# Mutating a minibinder against a Thermotogota cupin

The site on this cupin from Thermotogota poses a mixed chemical problem. Its strands and loops set hydrophobic valine, isoleucine and leucine side chains among glutamates, lysines and an arginine. A binder has to cover the nonpolar surface without stranding charges or backbone polar groups away from water.

Target sequence: MKAKIFKNIFENMAGQDITVHGGTYIKIAEIENLEGEPEIHESYTDVYIVIGGKGILYIGEKLKSLVEISRGELRGKEIEDAERFELSKDSIVVIPHGTAHKLDVKGKMKLIVLKVKS

Starting minibinder, 70 residues: QKYEKISKEEFDAALDLASELYTEDPKLYRRILKEAQKDIDVSDPDEERLFFSKFYRIAKRLLKEEKKKQ

Modelled complex:
């Protein structure tokens, strides 16, 4: 395998996935005014790297009104007993697979999401 | 096939129905799920709400058909 180099990623790669290895991939997200939906990823650990802007992350273990919308992808109405975290530039978050999470963004946020196949 | 974006209230109602079916009638849920997933990329946040709108419409149609058979 050869090294891959991506530059100006928010101009060039927003909305695109960068393949790493073994199902692990990177998402380049430029987010504006998001009221996120509660999610669980059974097969991925999410790593958020905040490059710019601010957001609110809700974390918990269980979703109310749980459904599976595709293999290993769960959704629900609300995270039970959610913890609330403010995110800003230079924040790194590790969300283990099976962890309920929801991201809200007012304004703009530049986010790198590493989705680690787990 | 393109579905219109729905309100939060409509999304919540669709999610309630989907959750009820997922728990109480998983075979019917999977039938509806397969149809609702066609031509929709659930990994796209904008398309997720359209998925639930489509799911709701298919579910209502099939549940009405089940009542007529009983």
């Amino acid at each position: 395998m050869k090294a891959k180099i991506f530059k100006n990623i928010f101009e060039n790669m927003a909305g695109q996935d960068i393949t790493v290895h073994g199902g692990t991939y990177i998402k380049i997200a430029e987010i504006e005014n998001l009221e996120g939906e509660p999610e669980i990823h059974e097969s991925y650990t999410d790593v958020y790297i905040v490059i710019g802007g601010k957001g609110i992350l809700y974390i918990g273990e269980k979703l109310k009104s749980l459904v599976e919308i595709s293999r290993g992808e769960l959704r629900g109405k609300e995270i039970e007993d959610a913890e609330r975290f403010e995110l800003s530039k230079d924040s790194i978050v590790v969300i283990p697979h099976g962890t309920a999470h929801k991201l809200d963004v007012k304004g703009k946020m530049k986010l790198i999401v590493l989705k680690v196949k787990s | 096939q393109k579905y219109e974006k729905i309100s939060k209230e409509e999304f919540d109602a669709a999610l309630d129905l989907a959750s009820e079916l997922y728990t109480e009638d998983p075979k019917l849920y999977r039938r509806i799920l397969k149809e609702a997933q066609k031509d929709i990329d659930v990994s796209d946040p904008d398309e997720e709400r359209l998925f639930f709108s489509k799911f709701y419409r298919i579910a209502k149609r099939l549940l009405k058909e089940e009542k007529k058979k009983q």

All structures and binding effects here are computed, not measured. Each design is made from the running best and compared with it. Target residues are labelled as such, and all others belong to the binder.

## Leu33 to Arg

Leu33 to Arg is worth a look, because it improves predicted binding. In helix 2, leucine only rests against target Ile69. Arginine keeps that contact and adds a salt bridge and a backbone hydrogen bond with target Glu68, so its long stem and charged tip appear to suit this pair. Elsewhere, Ser19 gains a hydrogen bond to the target Leu66 backbone, and Tyr29 meets target Val67. This becomes the running best.

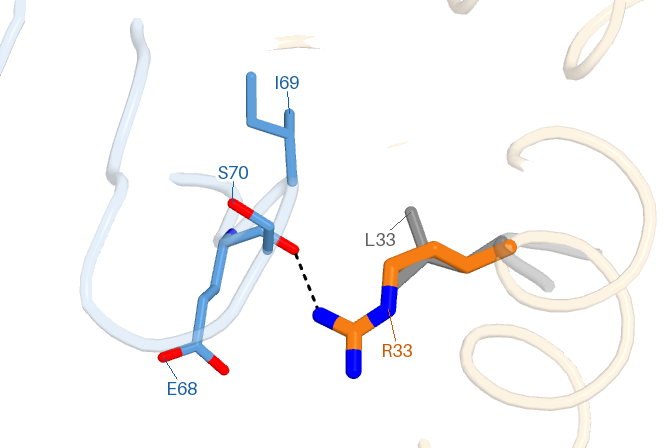
Leu33 to Arg beside target Glu68, Ile69 and Ser70, with the old side chain gray, the new one orange and target residues blue. Here and below, any dashes link polar atoms that lie close in one sampled model; the text follows the consensus of the predictions, so the two can differ.

## Arg33 to Glu

Arg33 to Glu is predicted to make the binder less sticky toward the target. No reliable pose emerges, but replacing the salt-bridge partner of target Glu68 with another acid plausibly turns attraction into repulsion. Arg33 stays.

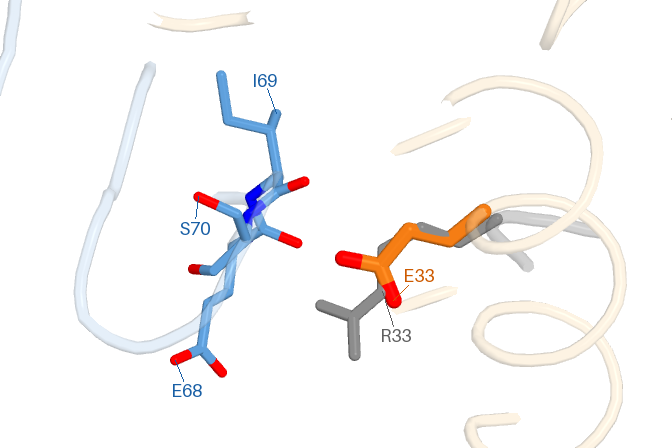
Arg33 to Glu beside target Glu68, Ile69 and Ser70.

## Asp16 to Glu, Tyr22 to Trp, Val42 to Leu

With these mutations, the modelled hold on the target is tighter. In helix 1, Glu16 keeps the salt bridge to target Lys77 but loses the packing, while Trp22 covers target Leu66, Val67 and Glu68 as tyrosine does. Loop residue 42 still touches target Ile69. Larger side chains may fit the same partners better, though the contacts single out no cause. All three carry forward.

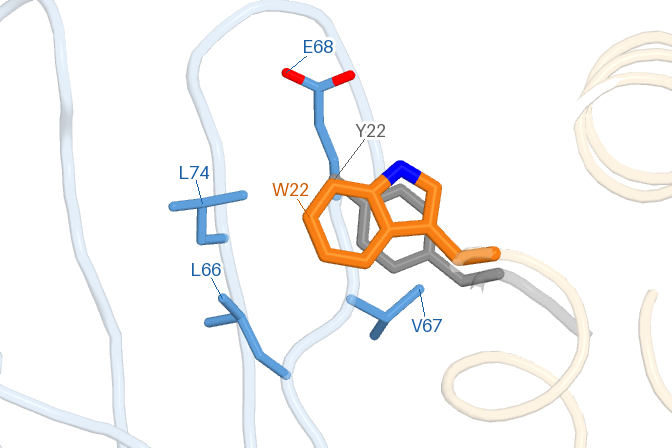
Tyr22 to Trp beside target Leu66, Val67, Glu68 and Leu74.

## Ala18 to Asp, Tyr29 to Arg, Arg33 to Lys

This combination greatly impairs predicted binding, and its placement is uncertain. Ala18 in helix 1 grazes target Val67, a probably awkward neighbor for an acid. Tyr29 and Arg33 both hydrogen-bond to the target Glu68 backbone, which their replacements may fail to do. The running best stands.

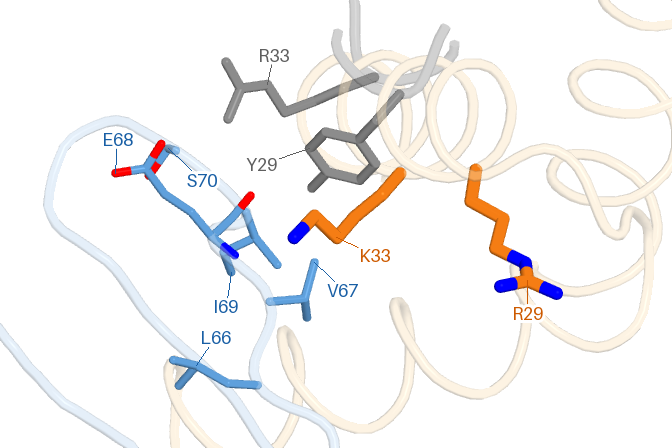
Arg33 to Lys and Tyr29 to Arg, laid onto the earlier pose, beside target Leu66 through Ser70.

## Ala18 to Phe, Arg33 to Ile, Phe52 to Ile

These mutations are expected to leave the binder far less sticky. Without a dependable pose, the reasons are inferred: Ile33 cannot make arginine's polar bonds to target Glu68, Ile52 removes the helix 3 ring from target Val67 and Ile69, and Phe18 may crowd the interface. None is kept.

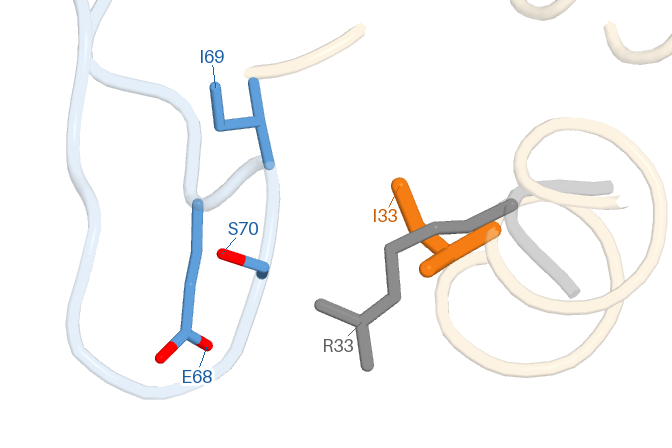
Arg33 to Ile beside target Glu68, Ile69 and Ser70.

## Glu16 to Asp, Glu48 to Leu, Phe52 to Asp

The computed hold is far looser, with no trustworthy pose. Asp16 restores the starting residue, and Leu48 gives up a salt bridge from helix 3 to target Arg75. Asp52 is a likely culprit, since it puts a charge where phenylalanine covers target Val67 and Ile69, but it is not tested alone. The design is dropped.

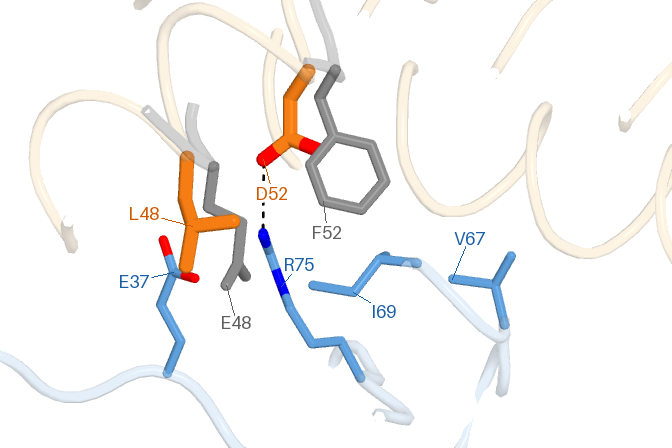
Glu48 to Leu and Phe52 to Asp beside target Glu37, Val67, Ile69 and Arg75.

## Leu42 to Tyr, Glu48 to Gln

This pair impairs predicted binding. Tyr42 keeps leucine's contact with target Ile69, hydrogen-bonds to its backbone and reaches target Ser70. Gln48 avoids the like charges of target Glu37 and Glu39, but leaves target Ile69 and reduces the packing and salt bridge at target Arg75 to a hydrogen bond. The losses may outweigh the gains, and neither mutation is kept.

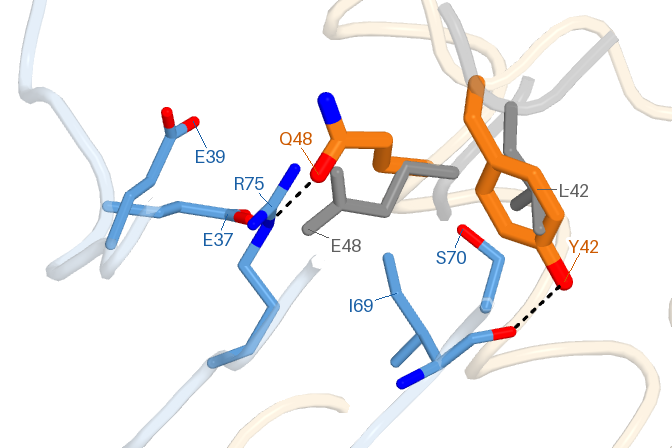
Glu48 to Gln and Leu42 to Tyr beside target Glu37, Glu39, Ile69, Ser70 and Arg75.

## Ser19 to Gly, Glu48 to Ser, Phe52 to Met

The binder is predicted to be much less sticky and cannot be placed reliably. Gly19 lacks the hydroxyl that bonds to the backbone of target Ser65 and Leu66, and may destabilize helix 1. Ser48 is probably too short for target Arg75, while Met52 swaps a rigid ring for a flexible chain. The running best is unchanged.

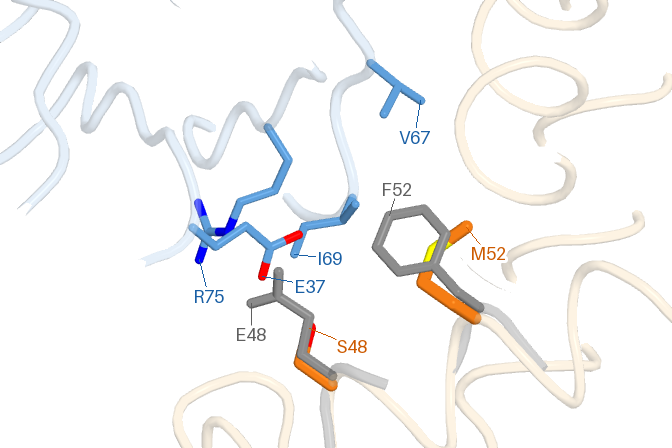
Glu48 to Ser and Phe52 to Met, laid onto the earlier pose, beside target Glu37, Val67, Ile69 and Arg75.

## Glu16 to Ile, Tyr29 to Asn

The modelled grip is far looser, and the pose is unresolved. Ile16 cannot form a salt bridge with target Lys77, and Asn29 may fall short of target Val67 and the target Glu68 backbone, which tyrosine reaches. Both are discarded.

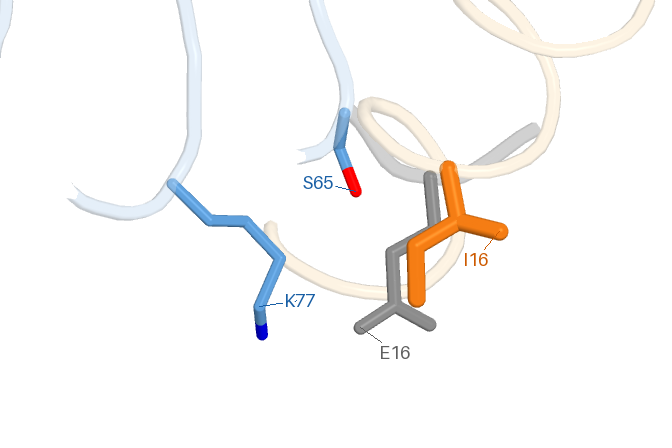
Glu16 to Ile beside target Ser65 and Lys77.

## Glu4 to Pro, Leu15 to Ile, Glu48 to Leu

This set merits a look, because it improves computed binding. In helix 1, Ile15 retains leucine's contacts with target Gly76 and Lys77 and adds target Val67 and Arg75. Leu48 loses its salt bridge but lies against target Glu37 and Arg75, plausibly relieving repulsion from target Glu37 and Glu39. Position 4 has no lasting contact either way.

Glu16 now also leans on target Lys77, while Ser19 loses its bond to target Ser65 and Phe51 draws back from target Ile69. All three mutations enter the running best.

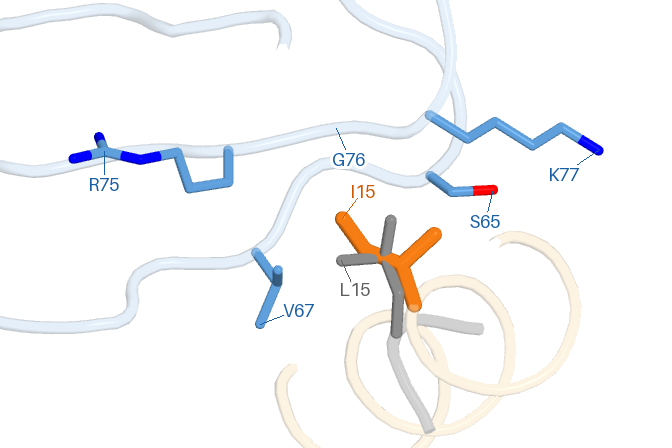
Leu15 to Ile beside target Ser65, Val67, Arg75, Gly76 and Lys77.

## Asp12 to Asn, Asp46 to Tyr

Together these render the binder stickier in the prediction. Asp46 in helix 3 has no stable partner, whereas Tyr46 lies on target Leu34 and hydrogen-bonds to the target Glu32 backbone. Asn12 touches target Lys77 as aspartate does. Lys8 gains a salt bridge to target Glu37 and a bond to the target Lys77 backbone, perhaps freed by the loss of the nearby acid. Both mutations carry forward.

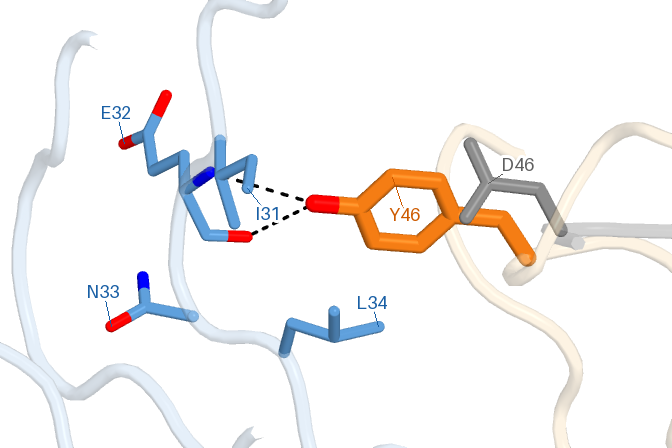
Asp46 to Tyr beside target Ile31, Glu32, Asn33 and Leu34.

## Glu20 to Arg, Lys68 to Leu, Lys69 to Pro

The predicted hold is neither tighter nor looser. Position 20 in helix 1 and positions 68 and 69 at the end of helix 3 make no persistent target contact before or after, which probably explains the tolerance. The running best stands.

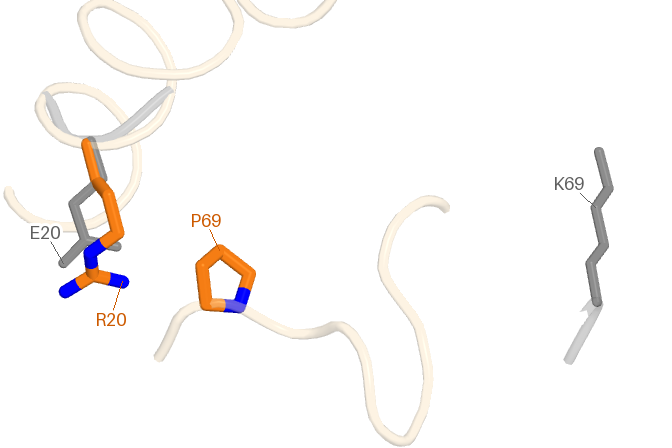
Glu20 to Arg and Lys69 to Pro, with no target residue close enough to draw.

## Ser43 to Thr, Leu48 to Gly, Arg49 to Lys

These mutations impair modelled binding. Gly48 gives up most of leucine's packing. In helix 3, Lys49 replaces arginine's salt bridges to target Glu35 and Glu37 with hydrogen bonds involving backbone. Loop residue 43 only brushes target Lys27 either way. Lys8 also loses its polar contacts, and new packing by Phe51 and Phe52 apparently fails to compensate. None is kept.

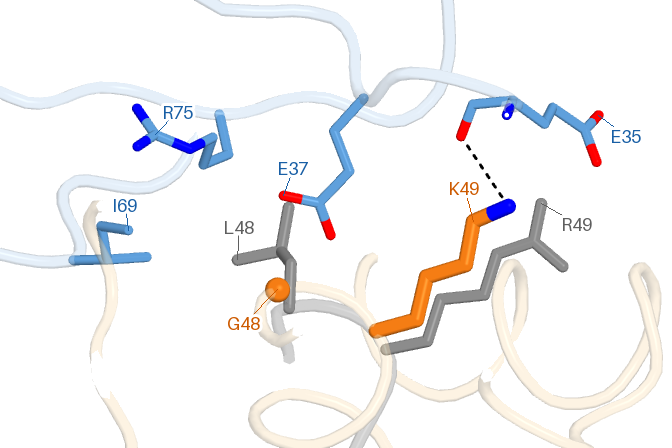
Arg49 to Lys and Leu48 to Gly beside target Glu35, Glu37, Ile69 and Arg75.

## Lys8 to Glu, Tyr46 to Glu, Phe51 to Leu

The binder is computed to be far less sticky. Glu8 loses lysine's links to target Glu37 and Lys77, and Glu46 loses tyrosine's to target Glu32 and Leu34. Nearby target glutamates plausibly repel both acids. Leu51 meets target Ile69 more fully than phenylalanine, and packing elsewhere shifts both ways. The design is set aside.

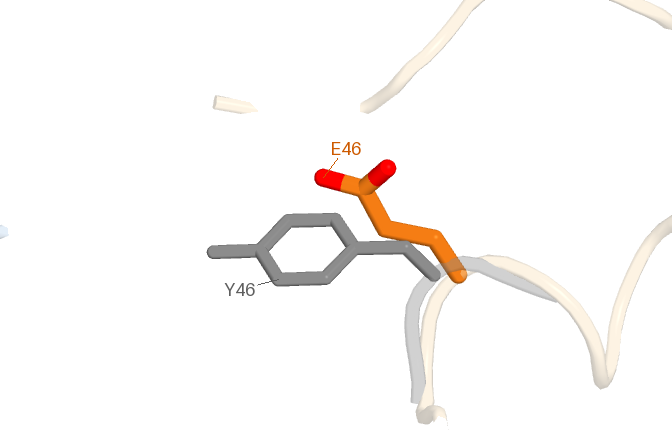
Tyr46 to Glu, with the old binder laid onto the new pose and no target residue close enough to draw.

## Phe11 to Val, Glu20 to Arg

This pair does not appreciably move predicted binding. In helix 1, Phe11 rests on target Glu37, which valine scarcely reaches, and Arg20 finds no partner. Ile15 loses target Val67 and Arg75, possibly offset by new packing from Ala18, Phe51 and Phe52. Neither mutation is adopted.

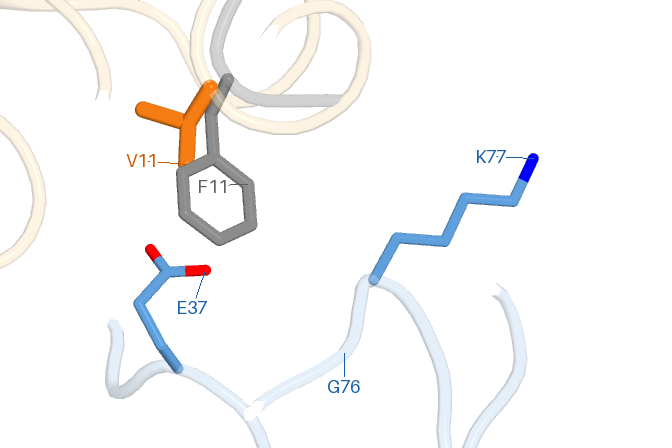
Phe11 to Val beside target Glu37, Gly76 and Lys77.

## Ile32 to Val, Lys54 to Arg

These swaps in helices 2 and 3 are predicted to make the binder less sticky. Neither position steadily touches the target, so direct contacts offer no explanation. Lys8 loses its polar links and Leu42 leaves target Ile69, suggesting an indirect shift. Both are dropped.

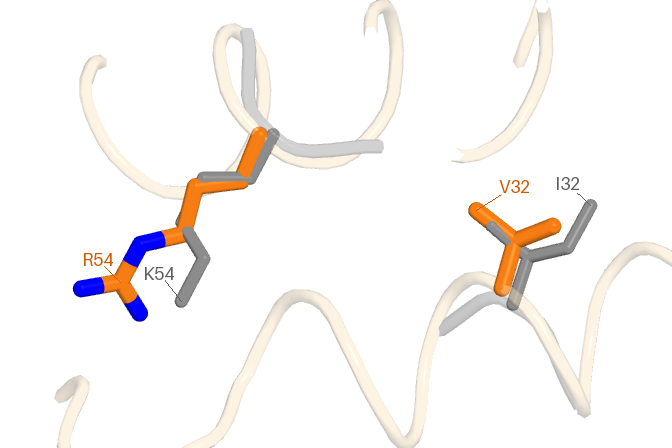
Ile32 to Val and Lys54 to Arg, with no target residue close enough to draw.

## Phe11 to Val

With Phe11 to Val alone, the expected hold is about the same. Contact with target Glu37 again fades, Ile15 loses some packing, and Lys8 loses its backbone bond. Phe51 gains target Ile69 and Phe52 gains target Arg75, which may balance this. Phe11 stays.

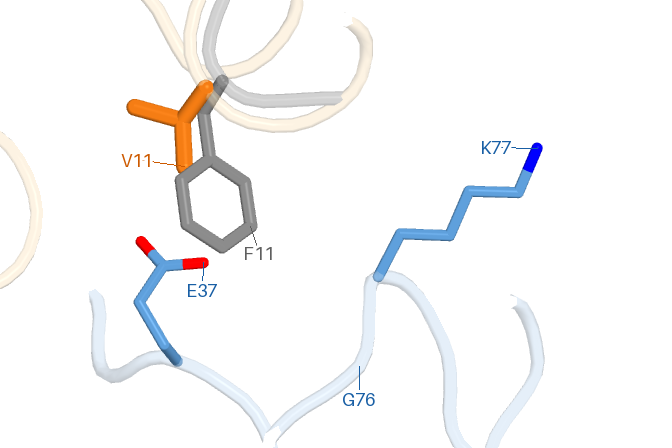
Phe11 to Val beside target Glu37, Gly76 and Lys77.

## The resulting design

The overall best arises from Asp12 to Asn and Asp46 to Tyr, and also carries Pro4, Ile15, Glu16, Trp22, Arg33, Leu42 and Leu48. It is predicted to bind far better than the start, with a confidently modelled interface.

Final sequence: QKYPKISKEEFNAAIELASELWTEDPKLYRRIRKEAQKDIDLSDPYELRLFFSKFYRIAKRLLKEEKKKQ

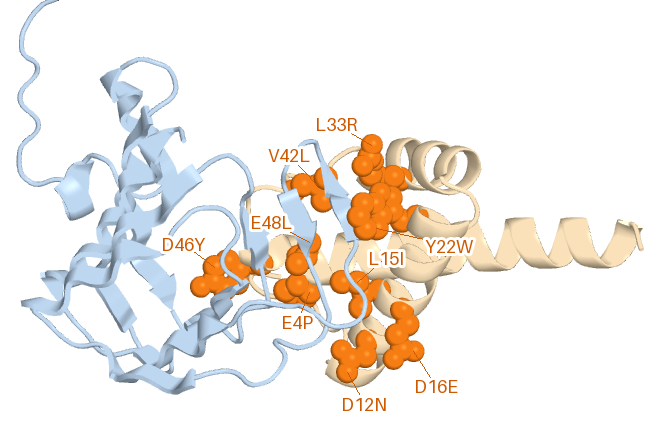
The final complex, with the target pale blue, the binder pale orange and side chains that differ from the start as orange spheres.

## What this target wants

The predictions favor hydrophobic cover over target Leu66, Val67 and Ile69, supplied by Ile15, Trp22, Leu42 and Phe52. They also favor side chains that hydrogen-bond to the target backbone, as Ser19, Tyr29, Arg33 and Tyr46 do. Only Arg33 shows its benefit in isolation, and it ends with its backbone bond and packing but without its salt bridge.

Around this core, the favored charges are complementary: Lys8 and Arg49 toward the target's acidic loop at Glu35 and Glu37, and Glu16 toward target Lys77. The best design has nonpolar leucine at position 48, while positions 11 and 20 tolerate the replacements tried.

The predictions argue against an acid at 33 and, on evidence from combined mutations only, against acids at 8, 18, 46 or 52, tiny side chains at 48, and losing the rings at 29 and 52.